Q: The target is a NUDIX hydrolase from Meiothermus, with the sequence MGYFEALRACWGPGPLLMVGAGVLLLDQENRVLLQQRTDSQDWATPGGACELGESLEQTARRELWEETGLEVGELRLFTLLSGPEYYYRYPNGHEVYYVSALFLGRYQGEPLRPQRSETQALAFFSLDTLPPLQGPVNRQALALLYQAWRRGAL

The starting minibinder is GEKIIKELKEKNGHPGEAKLVYPIKEKLSKEEAEKLYKEVKEIMSKLVGVTSVELEEGKDEDGKPEYDFIIEQNTNLTEEEKEEFKKRN

Predicted starting complex, target first:
Amino acid sequence: MGYFEALRACWGPGPLLMVGAGVLLLDQENRVLLQQRTDSQDWATPGGACELGESLEQTARRELWEETGLEVGELRLFTLLSGPEYYYRYPNGHEVYYVSALFLGRYQGEPLRPQRSETQALAFFSLDTLPPLQGPVNRQALALLYQAWRRGAL
Amino acid sequence: GEKIIKELKEKNGHPGEAKLVYPIKEKLSKEEAEKLYKEVKEIMSKLVGVTSVELEEGKDEDGKPEYDFIIEQNTNLTEEEKEEFKKRN
């Protein structure tokens, strides 16, 4: 049982701070890797909750590997998102406020290995035609990534 | 089989998508996977922009085979081609 799951079990469904990290993984044409989780219509960056003893970069790397099988080289902190606008209520009624670090990385063409039970699909998307995104963290992170792409900063 | 084909058509319909990795949840024998692959490849190869349909074999934690479909799509379609593709999905 992971740290956040244990905390949720003790705390109940009410609001918790969820400290997490994810990867904005870009291919050579600046298309971003997204995951559609099982039973979800919306897409998200690979990522998840921080475990005790991890840095946020370690969280991002671990979650990427668990969800896609990828190990990447350099990761660069792209943005840190926090505040009341990152509230989310899951369908089961559980509430969180996200504190999320998003790291930028490059995909080199390695084989993808989706996490079988939790992943409905993985796909790369052009930044100007993104699919529906899950939650306020993904929406803001991808909006910032799009803006950086338009400025030529990627 | 038919559920998987329907799901693949629905996911591969987004105009911005360049590569789709679809894990097959069902435990299939190699023979079953190859049979499904032939059907999926024929159907998905007819979709606008699809350039490749592959079956990848991996191993589960018990060393038994598991399979993914890998579907690649040309995202450099004209605006007319993108709109036609959206209408079909």

A: All structures and outcomes here are predictions from a structural model, and none has been verified by experiment.

Q: What does H14→F/L20→F do to the binder?

A: It is predicted to be neutral, so the template, the best design so far, stays. Loop residue F14 keeps histidine's packing on target F125 and P131 but loses T129 and L130. On the first strand, where L20 hardly reached the target, F20 lies against its W43, A123 and F125. Gains and losses may cancel.

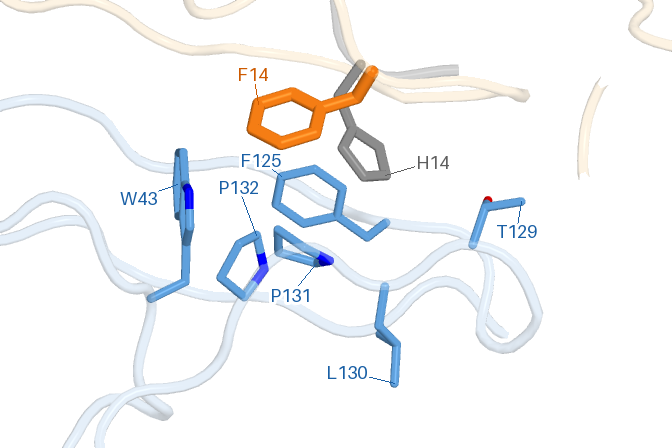
H14→F near target F125 and P131, with the old side chain gray, the new one orange and target residues blue. In every panel, a dashed line is a polar contact in that particular model; a bond that most other predictions lack is treated as absent in the text.

Q: And L20→F alone?

A: The modelled interface deteriorates sharply, and no reliable complex emerges. The larger ring apparently depends on its context, since it was accommodated alongside F14, but the contacts do not show why.

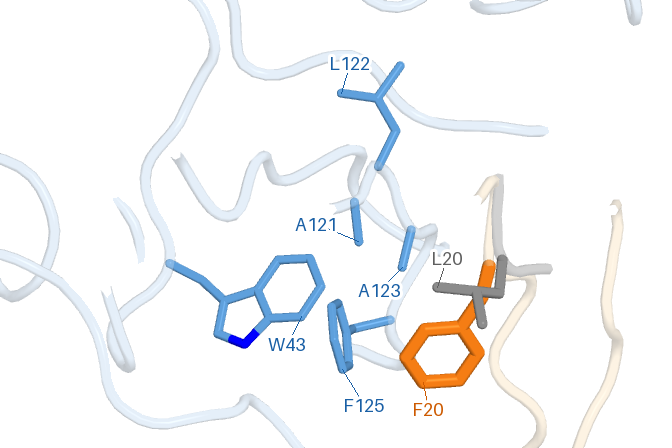
L20→F beside target W43, A123 and F125.

Q: What about K19→E/Y22→Q/E66→T?

A: This candidate is far less likely to bind, by the model, which cannot place it with confidence. Strand residue K19 hydrogen-bonded to target Y107 and packed on F124, E66 formed a salt bridge with target R116, and Y22 only grazed Q120. Reversing one charge and removing another could both hurt, but their effects cannot be separated.

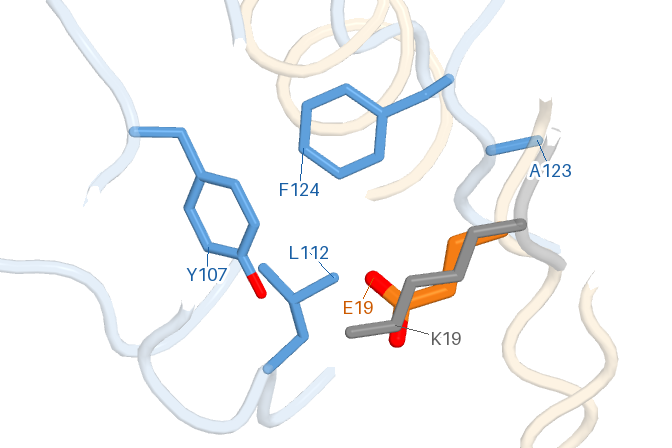
K19→E overlaid on the template's pose, near target Y107 and F124.

Q: How does A18→H/K19→P fare?

A: It is predicted to be strongly deleterious. Both original residues made backbone hydrogen bonds with target F124, pairing strand with strand. H18 reaches target D27, Y107 and F124, but the pairing at both positions disappears, as does the bond from binder G16 to target S126. Proline has no backbone NH to donate, making it a plausible cause.

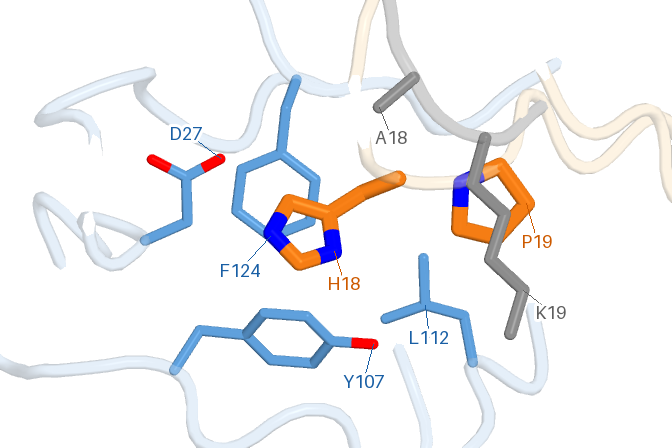
A18→H/K19→P near target D27, Y107 and F124, with the old binder overlaid on the new pose.

Q: What happens with Y67→R, on the third strand?

A: The model finds it highly damaging and gives no dependable pose. Y67 bonded to target R116 through its backbone, which arginine could also do, so the contacts leave this unexplained.

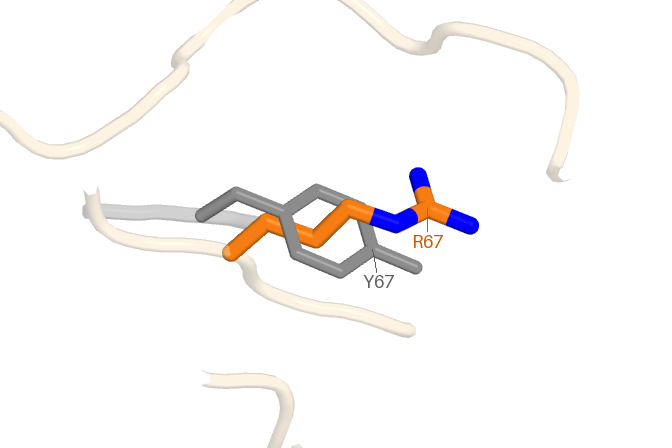
Y67→R overlaid on the template's pose, with no target residue close enough to draw.

Q: And Y67→L?

A: Again the modelled interface deteriorates badly, with no settled placement. Since a charged and a hydrophobic replacement both fare poorly, the tyrosine may support the binder's own fold, positioning the backbone that meets target R116.

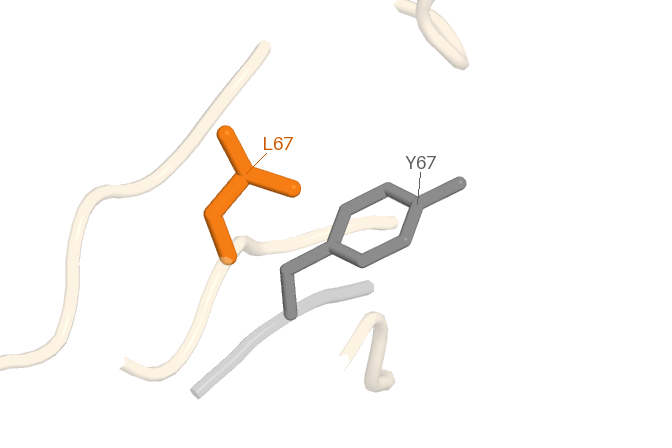
Y67→L overlaid on the template's pose, with no target residue within drawing range.

Q: What does K19→R do?

A: It is predicted to be beneficial and becomes the template. Arginine retains lysine's hydrogen bond to target Y107 and its packing and backbone pairing with F124. Its broad, flat guanidinium group may suit these aromatic neighbors, but the contacts do not explain the gain: none is added, and binder H14 and K25 lose some.

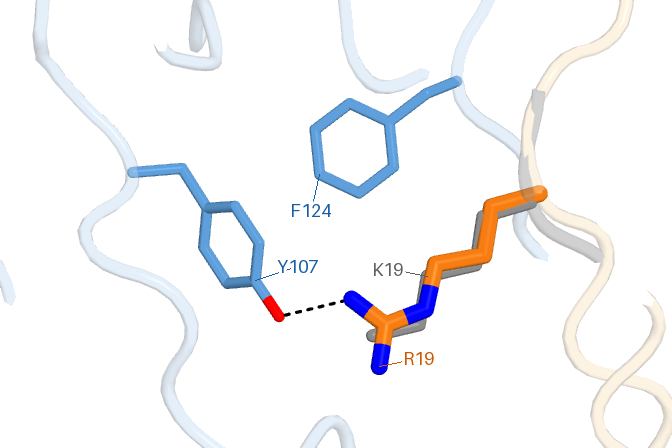
K19→R beside target Y107 and F124.

Q: How about R19→S/L20→F/E56→D?

A: Binding becomes less likely, by the model. S19 keeps the backbone pairing with target F124 but gives up the side-chain contacts there and at Y107, probably because it is too short. F20 again covers target W43, A123 and F125, while binder E17 leaves the latter two. On the second strand, D56 preserves the salt bridge with target R113. No single replacement can be blamed.

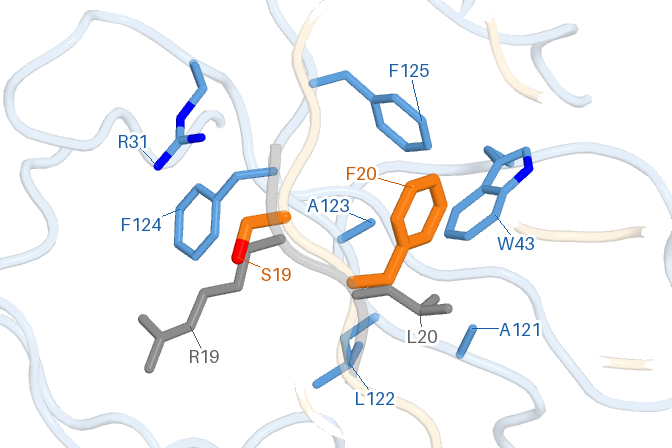
R19→S/L20→F near target W43, A123, F124 and F125.

Q: What comes of E17→I/A18→G?

A: The modelled interface improves, and both are carried forward. Loop residue I17 rests on target A123 and F125 as glutamate did, and a hydrophobic side chain plausibly suits that nonpolar patch better. G18 gives up alanine's contact with target R31 but retains the backbone bond to F124. Binder T75 also gains a hydrogen bond to target S126. The credit belongs to the pair.

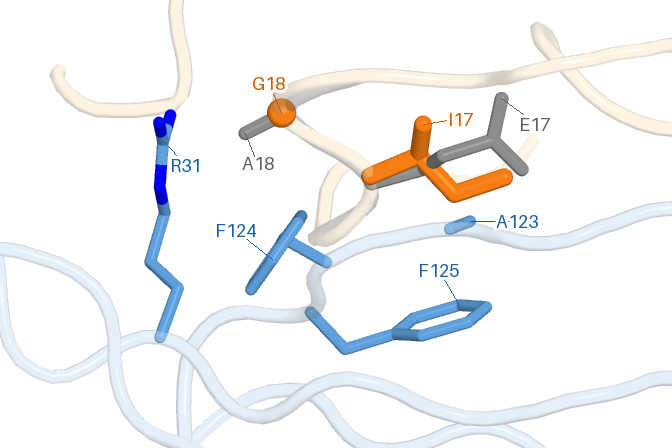
E17→I/A18→G near target R31, A123, F124 and F125.

Q: And E56→R/K64→E/T75→H?

A: This combination is predicted to be advantageous and becomes the template. E56 has by now nearly lost touch with the target, whereas R56 hydrogen-bonds to the backbone of target L112, despite the positive R113 nearby. Position 64, on the third strand, makes no lasting contact either way, and loop residue H75 drops the bond to target S126. Elsewhere, binder L20 gains packing on target A123, and binder I24 a backbone bond to target R116. Arginine's reach may help, but it is not tested alone.

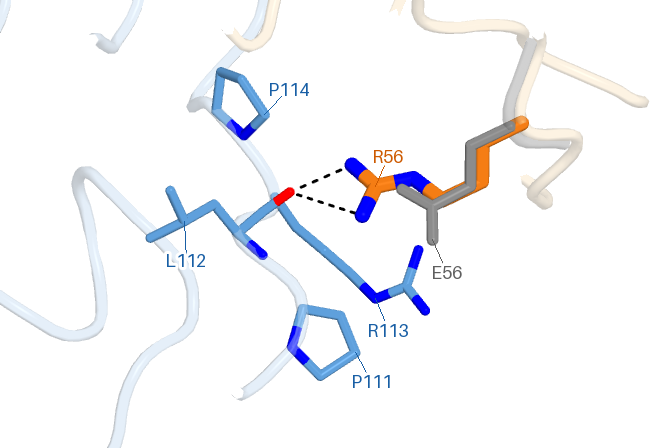
E56→R near target L112 and R113.

Q: What does V21→I/K82→R change?

A: The replacements are predicted to be tolerated, without displacing the template. On the first strand, I21 keeps valine's packing on target L112 and P114 and its backbone bond to L122, and now packs on L122 too. On the third helix, R82 preserves the salt bridge with target D128. Both conserve the chemistry, which may explain the even result.

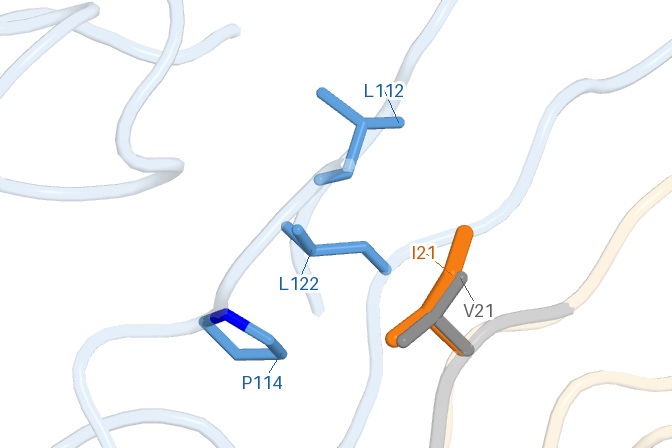
V21→I among target L112, P114 and L122.

Q: What about Y22→F/F85→L?

A: The modelled interface deteriorates. Position 22 only brushes target Q120, with or without its hydroxyl. On the third helix, F85 packed on target T129, which the smaller leucine does not steadily reach. Binder L77 also leaves target T129, and binder K82 loses target D128, suggesting that this whole flank shifts.

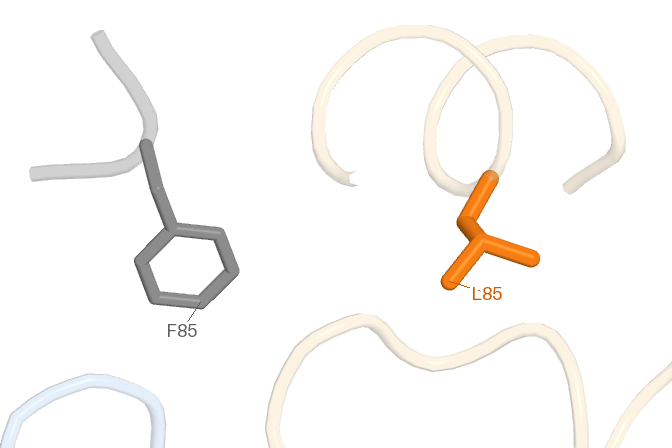
F85→L with the old binder overlaid on the new pose and no target residue close enough to draw.

Q: How does H14→R/K25→S turn out?

A: The prediction is that it is deleterious. R14 keeps target F125 and bonds to the backbone of T129, but loses P131. Loop residue K25 packed on target R116 and hydrogen-bonded to T38 and the backbones of R116 and T119. Serine does none of this, presumably for lack of reach. The flank contacts of binder L77 and K82 also go, so the cause may be shared.

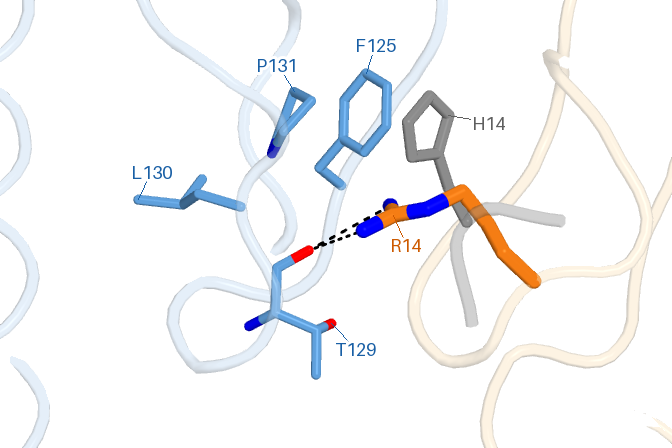
H14→R near target F125, T129 and P131, with the old binder overlaid on the new pose.

Q: And E7→S, on the first helix?

A: The predicted effect is neutral, and the template stays. Both side chains merely skim target Q120, so there seems little to gain or lose.

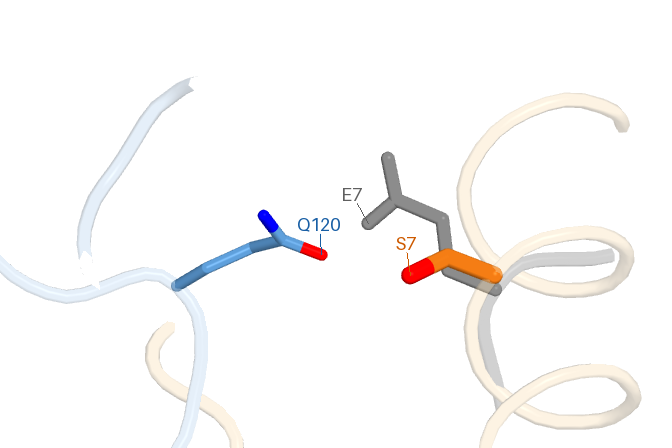
E7→S near target Q120.

Q: What does L77→K do?

A: It makes binding less likely, by the model. Leucine in this loop packed on target T129, while lysine finds no stable partner. Binder F85 also loses target T129, and binder K82 its packing on target D128. A charged side chain probably suits this small hydrophobic cluster poorly.

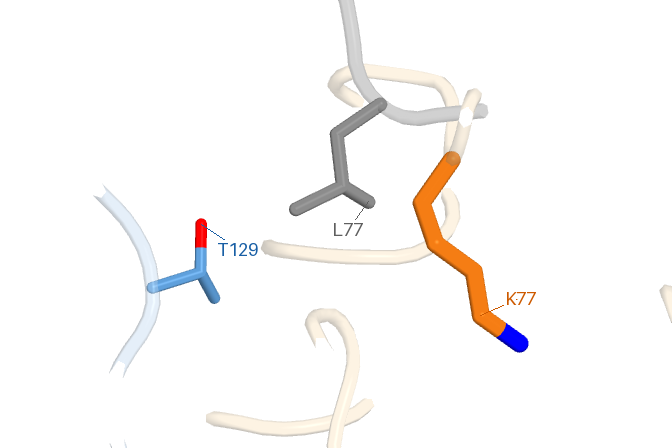
L77→K near target T129.

Q: What about K11→E/E66→L/F85→M?

A: The model rates this candidate as damaging. On the first helix, K11 hydrogen-bonded to target Q36 and Q120 and packed on Q120 and A121, whereas E11 only packs on W43. L66 still touches target R116 but cannot form a salt bridge, and M85 loses target T129. Any of these losses could contribute.

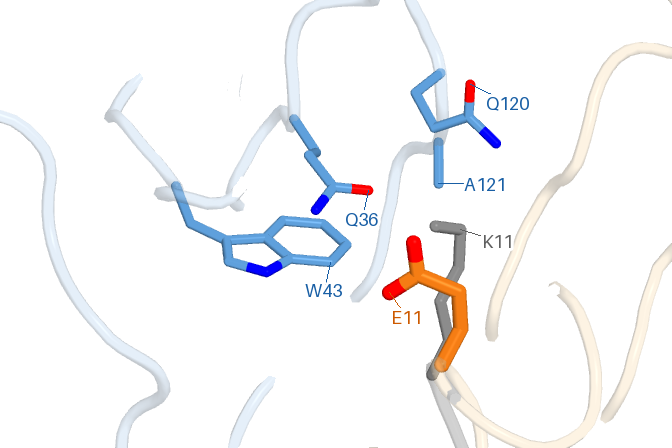
K11→E near target Q36, W43, Q120 and A121.

Q: And G18→P/K25→M?

A: The modelled interface deteriorates severely, leaving no trustworthy pose. Proline could disrupt the backbone pairing of position 18 with target F124, and methionine lacks the amine that lysine offers to target T38, R116 and T119. Both explanations are inferences.

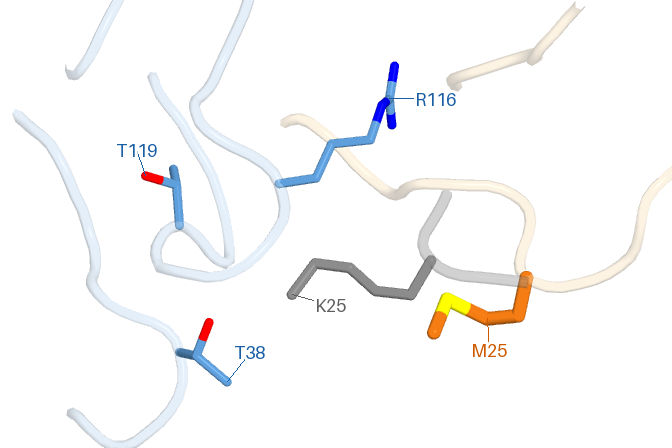
K25→M overlaid on the template's pose, near target T38, R116 and T119.

Q: Which design is best overall?

A: It is the template carrying E17→I/A18→G/K19→R/E56→R/K64→E/T75→H. It has a confidently modelled interface and is predicted to be far more likely to bind than the start. Its sequence is GEKIIKELKEKNGHPGIGRLVYPIKEKLSKEEAEKLYKEVKEIMSKLVGVTSVELREGKDEDGEPEYDFIIEQNHNLTEEEKEEFKKRN

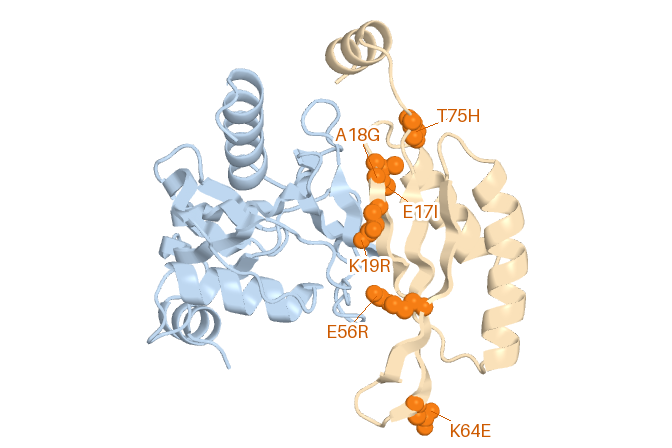
The final complex, with the target pale blue, the binder pale orange and side chains that differ from the start as orange spheres.

Q: What does this target want from a binder?

A: The predictions favor a strand whose backbone pairs with target L122 and F124, through binder positions 18, 19 and 21. Along it, they favor a hydrophobic residue at 17 against target A123 and F125, a small one at 18, arginine at 19 toward target Y107, and valine or isoleucine at 21 over target L112 and P114.

Around target R116, they favor keeping binder P23, the long amine-bearing K25, and the acidic E66 and D68, with tyrosine at 67. Binder K11 supplies hydrogen bonds to target Q36 and Q120, and R56 reaches the backbone of target L112. On the flank, hydrophobic L77 and F85 suit target T129, and a positive residue at 82 suits target D128.

The predictions argue against proline in the pairing strand, phenylalanine at 20 on its own, arginine or leucine at 67, and lysine at 77. Shortening 19 or 25, or removing the native charge at 11, 19, 25 or 66, also looks unfavorable, though those replacements appear only in combinations.